# Designing a minibinder for a TIGR03757 family protein

The target is a TIGR03757 family integrating conjugative element protein from Gammaproteobacteria.

Target sequence: MSETITPIKSYHLTLLALLGVFMHLVSYAETFIFTDQAHPMINTGKYPVYYLDAPTQFESQLSEGLPNDPLDAKQRALQRIQNNEIQQQLLTSYLPVVKAWQLGVTKVPAVVKDQCVVYGQPDVQKALQQIADYQQGNQ

Starting binder sequence: MSEKEELEEEFEEAKRELAKLSVKTLKEQAEGNVSDDEIRKQQKEILGLMIKIIDLAEKLNKKFALNVPVDQWPDLFD

Modelled complex:
Amino acid sequence: MSETITPIKSYHLTLLALLGVFMHLVSYAETFIFTDQAHPMINTGKYPVYYLDAPTQFESQLSEGLPNDPLDAKQRALQRIQNNEIQQQLLTSYLPVVKAWQLGVTKVPAVVKDQCVVYGQPDVQKALQQIADYQQGNQ
Amino acid sequence: MSEKEELEEEFEEAKRELAKLSVKTLKEQAEGNVSDDEIRKQQKEILGLMIKIIDLAEKLNKKFALNVPVDQWPDLFD
């Protein structure tokens, strides 16, 4: 798979007035890692990984152990979704999809830092180095 | 169009609607100031659609399925 590096735009990263709020010092933009179960990542360090197939994983967990009989499966599934937390858990499973959309991420795997994205590099430390090299060359 | 084909189409459309509703709802909550009453209404709408999907799955002799394939995700942001 060919590796690519491109700048991206994110309009929610407005840095205005942060100098007036010491706790919100902008030293660096956050690092975002996007992938799915088909694209294992390595050297992720401490950064959270956003799985774009999280809704599928939620569905798989919710449906686990359902009986084979369709009517019994329906009745058990209806019982499971009466838990008030299930609707919010479903919503939360879409967070990676929304975050990718906000940042303009179009494919996985992706490593995003400082308005730059590297696609197709499953080694996060290599992707971060590619971003750093790109930024130094574009000073 | 056969009755089974109509149910299958309804099932796939209901899953797309749940995904669209989930994305829309998450964005509204992330923008802030969603009241407790609005959250309860949103949860009720999501629950109702989940019930519909589960009912359709039973009619189609399928287990519970909620997800939308990854290649349909750009359509979720309309």

Every structure and binding outcome described here comes from computational prediction, not measurement.

## K27R+Q29R+A65G+N67V

Compared with the starting design, our first baseline, the binder carrying K27R+Q29R+A65G+N67V shows a large loss of predicted affinity. It docks differently: on helix 1, R27 leaves target V98 and W101 for L78, and R29 trades a hydrogen bond to target Q88 for a salt bridge with E59. In the binder's loop, G65 and V67 lose touch with the target, giving up N67's hydrogen bonds to target T56 and E59. With the whole pose changed, no single substitution can be blamed.

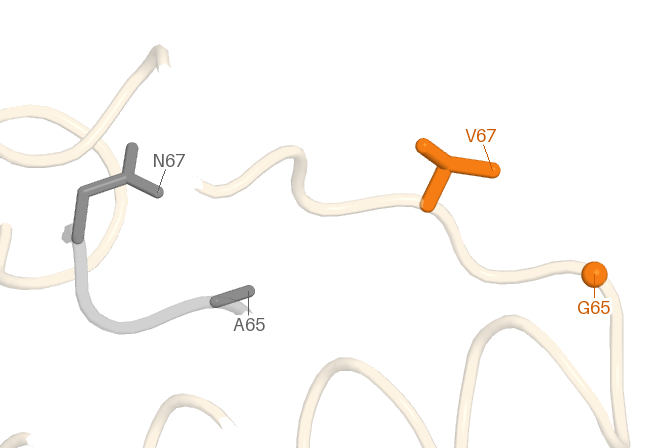
N67V and A65G, with the old binder laid onto the new pose and no target residue near enough to draw; close-ups show old side chains in gray, new ones in orange and target residues in blue. Here and below, any dashes link polar atoms that lie close in one sampled model; a bond that most other predictions lack is treated as absent in the text.

## I54E

Adding I54E to the baseline should make binding much weaker. Binder I54, on helix 2, nestles among target K74, A77, L78 and I81, whereas the glutamate variant has no reliable docked arrangement. Burying a carboxylate in this largely nonpolar patch probably costs more than the nearby lysine can repay.

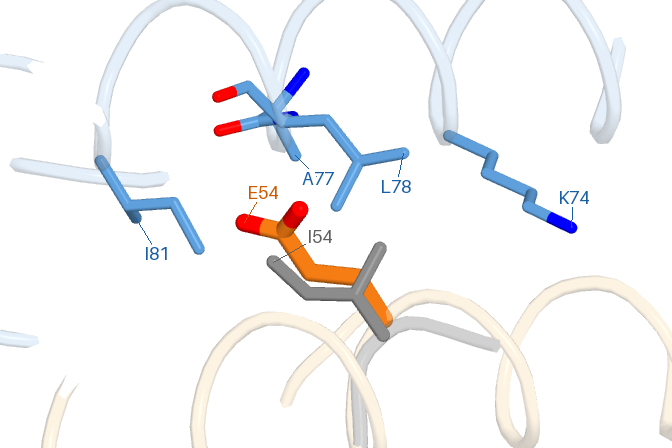
I54E laid onto the earlier pose, beside target K74, A77, L78 and I81.

## L26D

Swapped into the baseline, L26D is predicted to impair binding severely. Binder L26 reaches from helix 1 into a hydrophobic patch formed by target L91, Y94, L95 and V98. With aspartate, the binder cannot be placed with confidence. A short, charged side chain would likely underfill the site and shed its water without finding a partner.

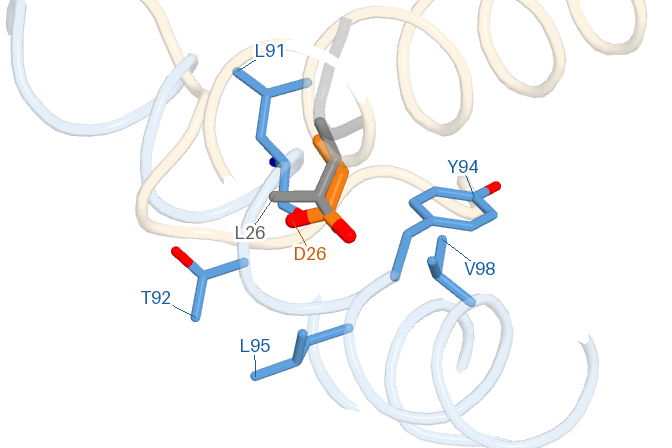
L26D laid onto the earlier pose, beside target L91, T92, Y94, L95 and V98.

## L18F

Modeling suggests that with L18F the binder loses much of its affinity. On helix 1, the phenylalanine keeps leucine's contact with target L90 and adds Y94. Elsewhere, contacts both form and break, with binder K63 losing its hydrogen bond to the backbone of target L66. These changes do not readily explain so large a loss, and they show that an added contact need not help.

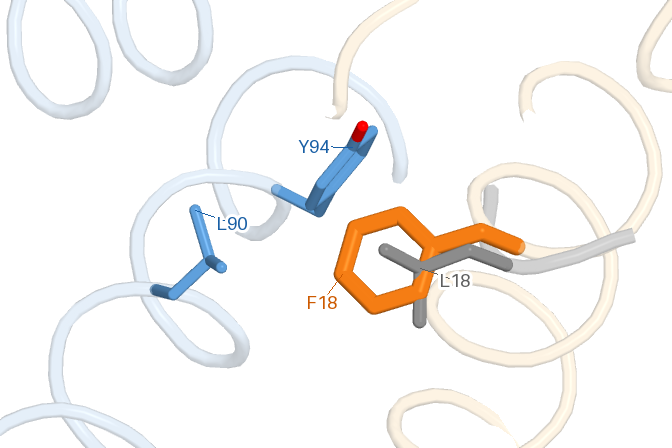
L18F with target L90 and Y94.

## S22I+K27R+F64L+N67A

With S22I+K27R+F64L+N67A, predicted binding improves, and this variant becomes the baseline. On helix 1, S22 touched only target Y94, while I22 also reaches L90 and L91; R27 keeps target W101 but lets go of V98. In the loop, L64 holds target L62 and exchanges S63 and A77 for L66. Binder A67 gives up the hydrogen bond to target T56, meets P55 and retains the backbone bond to E59.

Replacing a small polar serine with isoleucine in hydrophobic surroundings is a plausible source of the gain, though no variant isolates it. K27R also appeared in the first variant, so a group's outcome says little about each member.

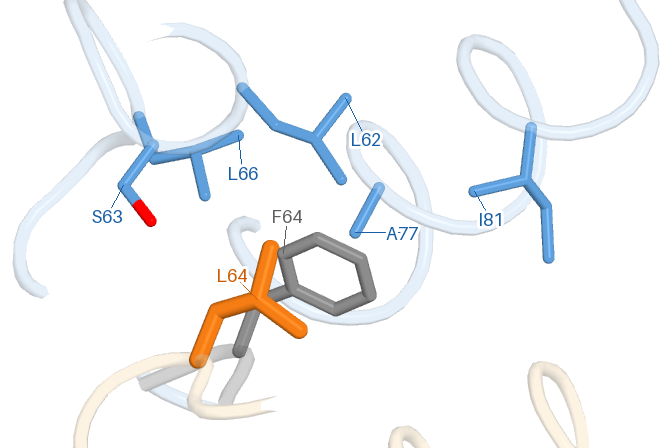
F64L with target L62, S63, L66, A77 and I81.

## I22L+V23L+E58V+F77H

Relative to the new baseline, the binder carrying I22L+V23L+E58V+F77H shows a steep drop in predicted affinity. Binder L22 keeps the same partners, L23 adds target V97, and V58 loses target P70. On helix 3, F77 lay against target V97, V98 and W101, but the smaller, more polar histidine only grazes W101. That lost hydrophobic cover is a reasonable suspect.

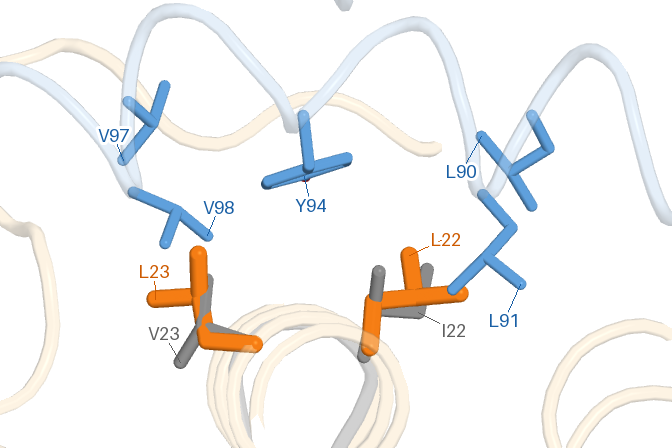
I22L and V23L with target L90, L91, Y94, V97 and V98.

## K4R+L21A+K62I+W73Y

Adding K4R+L21A+K62I+W73Y should make binding tighter, and all four substitutions enter the baseline. Binder positions 4, 21 and 62 have no lasting contact with the target before or after. On helix 3, Y73 keeps target L52 and V97, drops tryptophan's contacts with A100, W101, V105 and T106, and hydrogen-bonds to the L52 backbone. That bond may offset the smaller ring, but the other substitutions could contribute through the binder's own fold.

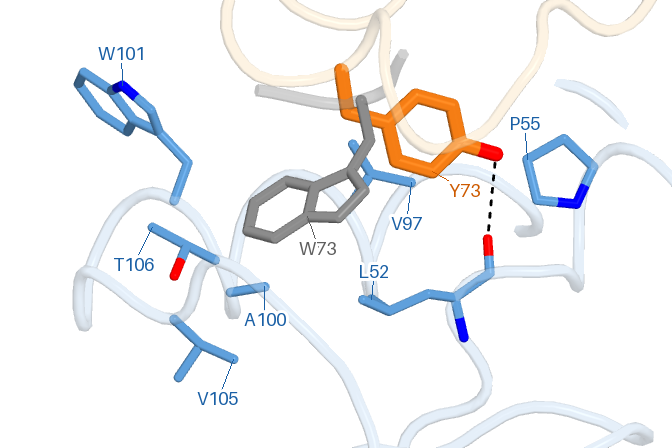
W73Y with target L52, P55, V97, A100, W101, V105 and T106.

## R27I+M50V+L66K+F77S

Swapped into this baseline, R27I+M50V+L66K+F77S is expected to impair binding greatly. No dependable pose emerges. In the baseline, binder R27 meets target W101, M50 meets I81 and L90, L66 meets F58 and L62, and F77 covers V97, V98 and W101. Shrinking hydrophobic side chains or making them polar probably undermines several parts of the interface at once.

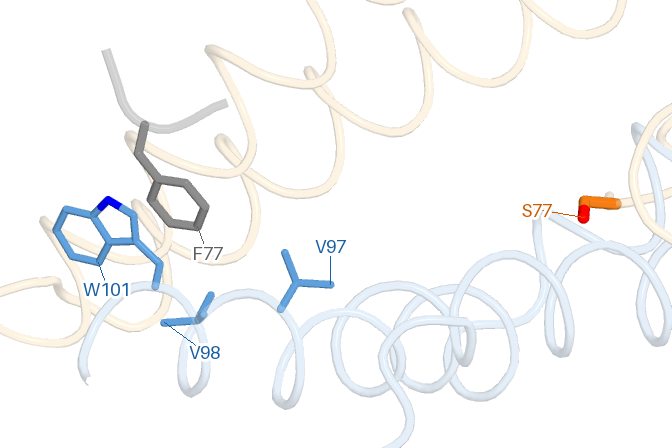
F77S laid onto the earlier pose, beside target V97, V98 and W101.

## L18Q+L26F+L47F+N61A

Modeling suggests that L18Q+L26F+L47F+N61A costs the binder a great deal of affinity. Binder Q18 only skims target L90, and F26 loses target Y94 while picking up L15. Binder F47 adds target Q87 to I81, and position 61 remains marginal. The site around binder position 26 may need leucine's shape as well as its hydrophobicity, although the accompanying substitutions leave this open.

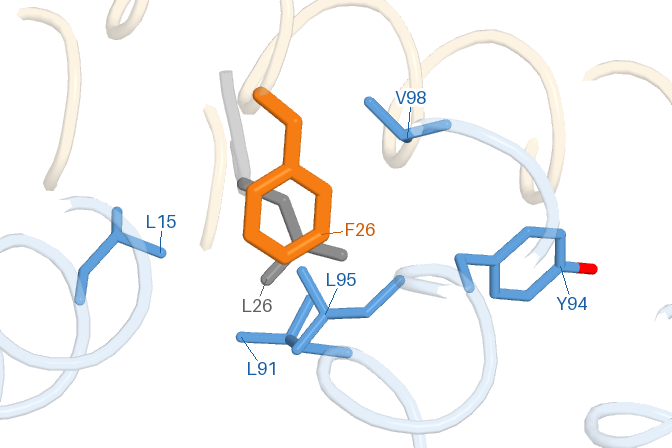
L26F with target L15, L91, Y94, L95 and V98.

## E58A+N61G+L66I+F77L

With E58A+N61G+L66I+F77L, predicted binding worsens. Binder A58 loses target P70, and G61 gives up a faint contact with the same proline. In the loop, I66 keeps target F58 and the backbone bond to E59 but loses L62. Binder L77 reaches only target W101, suggesting that leucine cannot span the surface the phenyl ring covered.

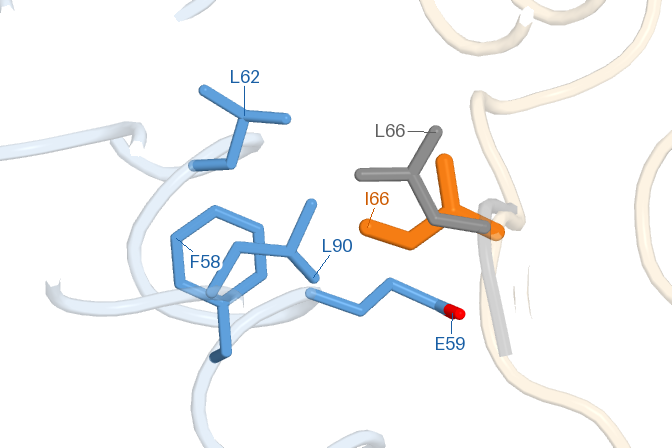
L66I with target F58, E59, L62 and L90.

## A19Y+R27I+Y73E+F77V

Against the baseline, the binder carrying A19Y+R27I+Y73E+F77V shows a major loss of predicted affinity. Its placement on the target is uncertain, so only the old contacts can guide us. Tyrosine may crowd the spot where binder A19 met target Y94, and isoleucine replaces the arginine beside target W101. Helix 3 also loses both the aromatic rings that lay against target V97, one of them to a charged residue.

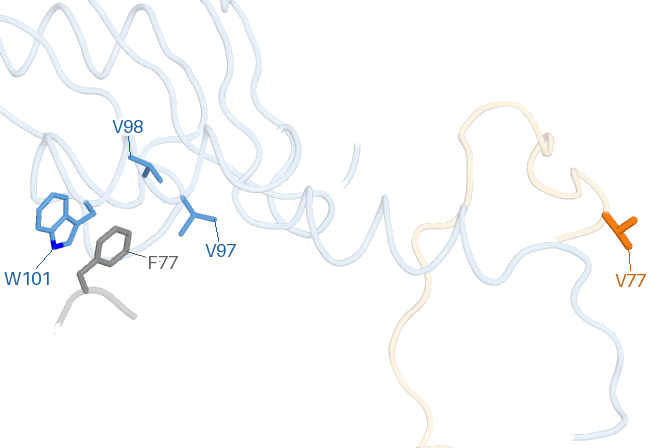
F77V laid onto the earlier pose, beside target V97, V98 and W101.

## I22M+L64Y+A67L+F77I

Adding I22M+L64Y+A67L+F77I should make binding far weaker. Binder M22 keeps isoleucine's partners, but Y64 leaves target L62 for the polar E59 and S63, and L67 loses target P55 and T56. Binder I77, like leucine before it, touches only target W101. Poorer nonpolar packing in both the loop and helix 3 may be responsible.

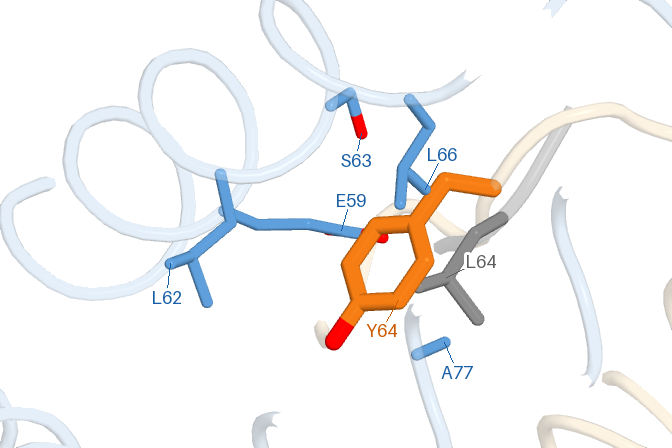
L64Y with target E59, L62, S63, L66 and A77.

## I46V+L64K+A65V+F77N

Swapped into the baseline, I46V+L64K+A65V+F77N sharply impairs predicted binding. The binder shifts on the target: V46 no longer reaches target L91, K64 leaves target L62, and N77 comes away from the surface. Binder V65 gains target L66, A77 and a backbone hydrogen bond to S63, but these apparently cannot make up for the lost hydrophobic contacts.

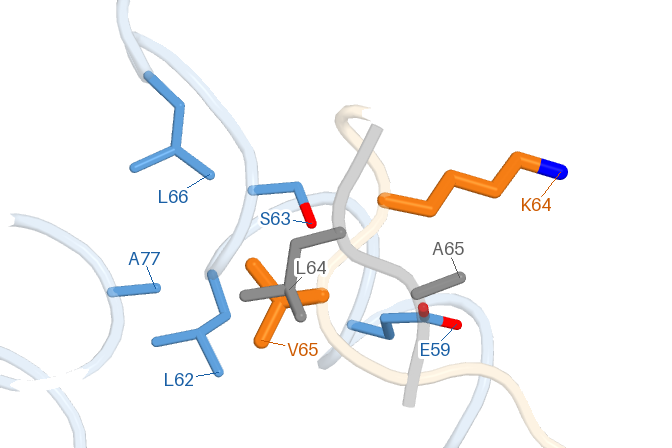
A65V and L64K, with the old binder laid onto the new pose, beside target E59, L62, S63, L66 and A77.

## F77P

Modeling suggests that F77P lowers the binder's affinity. Proline keeps none of phenylalanine's contacts with target V97, V98 and W101. Because this substitution stands alone, it supports the suspicion that the ring matters, although proline also constrains the backbone. The loss is milder than in most combinations that altered position 77, so their other substitutions may well have contributed.

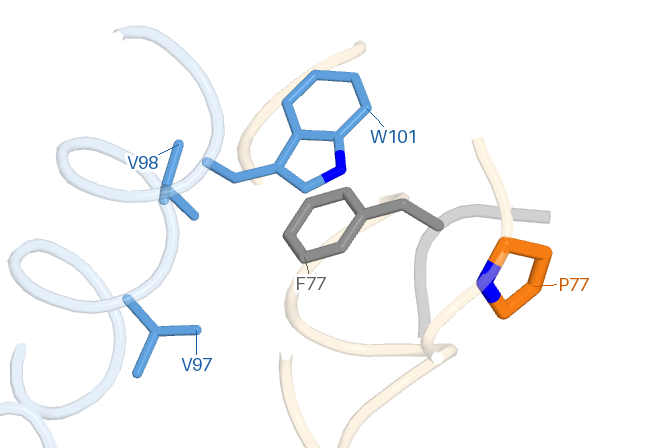
F77P with target V97, V98 and W101.

## R27K+I54F+E58D+N61W

With R27K+I54F+E58D+N61W, predicted binding worsens greatly. Binder K27 still meets target W101, and W61 settles against target P70. On helix 2, however, F54 loses target K74 and the shorter D58 loses P70. A rigid ring may fit poorly where isoleucine sat, but these modest contact changes do not establish a cause.

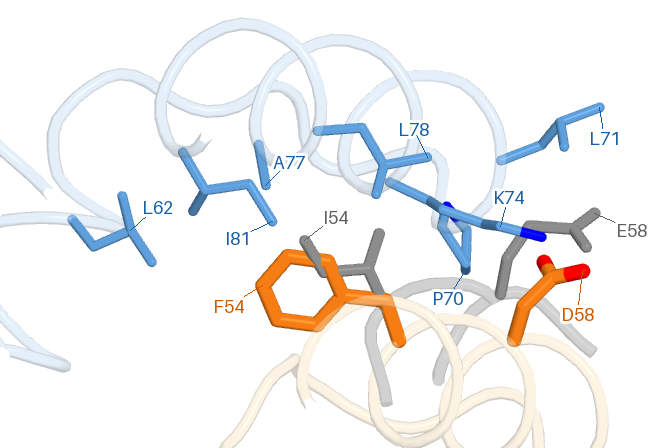
I54F and E58D with target L62, P70, L71, K74, A77, L78 and I81.

## V70M

Compared with the baseline, the binder carrying V70M shows a gain in predicted affinity, and the substitution is carried forward. Binder V70, on helix 3, only brushed target L52, whereas methionine rests against both L52 and D36. Its longer, flexible side chain probably bridges a gap that valine left open. The gain comes even though binder L66 loses contact with target L62.

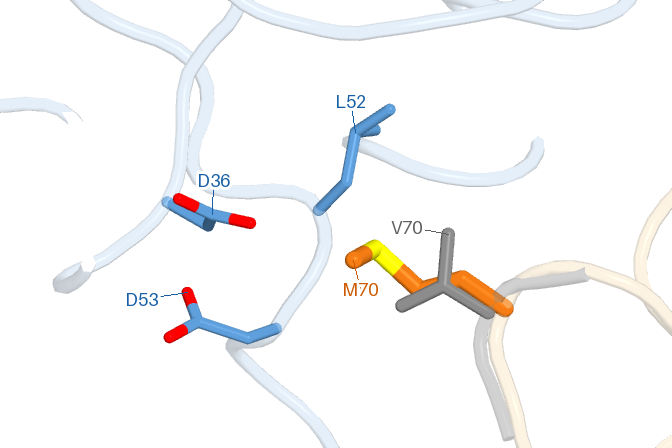
V70M with target D36, L52 and D53.

## E58W

Adding E58W should make binding no different, so the baseline keeps glutamate. The tryptophan retains target P70 and K74 and adds L71. Any benefit from the extra surface may be canceled by removing a negative charge near target K74. Evidently this position can hold a very different side chain.

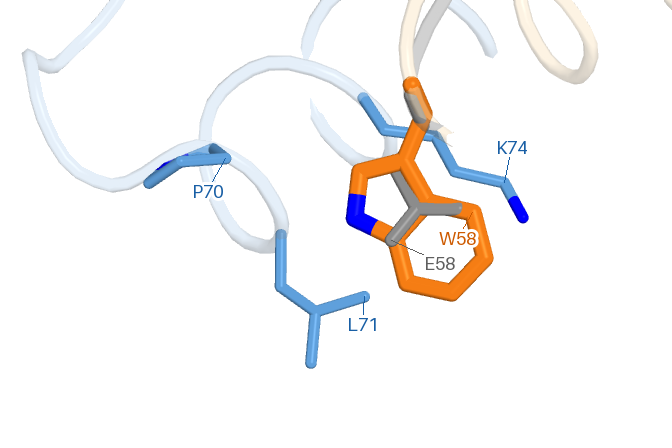
E58W with target P70, L71 and K74.

## L47R+L66Y+A67H+Y73F

Swapped into the baseline, L47R+L66Y+A67H+Y73F is predicted to impair binding heavily. Binder R47 trades contact with target I81 for a hydrogen bond to N84. In the loop, Y66 moves from target F58 to L62, H67 moves from target P55 to a hydrogen bond with T56, and both lose their backbone bonds to E59. Binder F73 keeps its packing but lacks the hydroxyl to bond with target L52. The lost bonds may be worth more than the new ones.

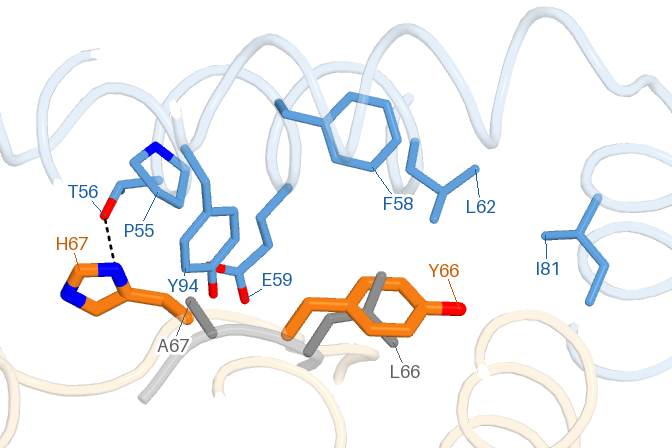
L66Y and A67H with target P55, T56, F58, E59, L62, I81 and Y94.

## L47K

Modeling suggests that with L47K the binder retains about the same affinity, and the baseline stays as it is. On helix 2, leucine rested against target I81, while lysine only grazes I81, Q82 and Q87. New contacts from binder Q43 and I46 to target Q87 may compensate. Since a positive charge is tolerated here, L47R is a less likely culprit in the previous variant.

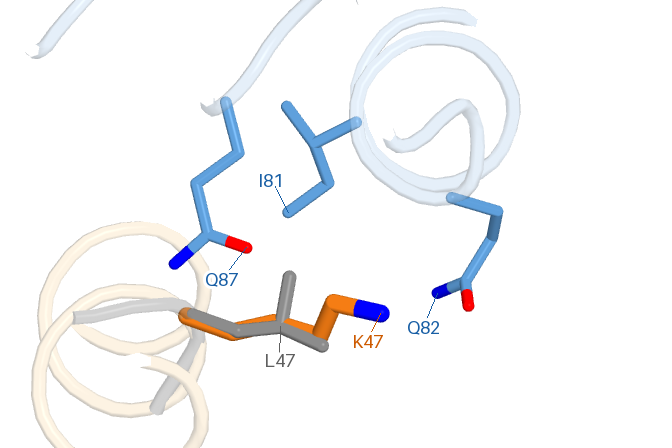
L47K with target I81, Q82 and Q87.

## The final design

The best design combines S22I+K27R+F64L+N67A, K4R+L21A+K62I+W73Y and V70M. It is predicted to bind far better than the starting design, with a confidently modeled interface.

Final binder sequence: MSEREELEEEFEEAKRELAKAIVKTLREQAEGNVSDDEIRKQQKEILGLMIKIIDLAEKLNIKLALAVPMDQYPDLFD

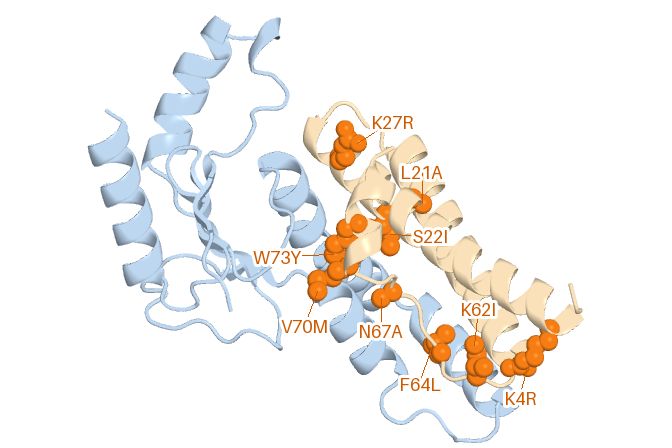
The final complex, with the target in pale blue, the binder in pale orange and side chains that differ from the start as orange spheres.

## What the target wants from a binder

The predictions favor aliphatic side chains against the target's hydrophobic helical surfaces. Binder L26 fits among target L91, Y94, L95 and V98, and binder I54 among target K74, A77, L78 and I81. An acidic residue at either position is enough to cause a large predicted loss. Binder I22 and M50 extend this nonpolar face, though neither was tested alone.

On helix 3, the predictions favor phenylalanine at position 77 to cover target V97, V98 and W101; every variant replacing it fares worse. They also favor the reach of methionine at 70 and, less certainly, a tyrosine at 73 that bonds to the backbone of target L52. In the binder's loop, the favored arrangement has leucines at 64 and 66 and alanine at 67, with backbone hydrogen bonds to target E59, though this evidence comes from combined substitutions.

Binder positions 47 and 58 are more forgiving, accepting lysine and tryptophan respectively with no clear predicted change. Elsewhere, the predictions argue against burying charge, stripping away hydrophobic cover, or assuming that bulk helps: phenylalanine at 18 touches more of the target yet is expected to bind much more weakly.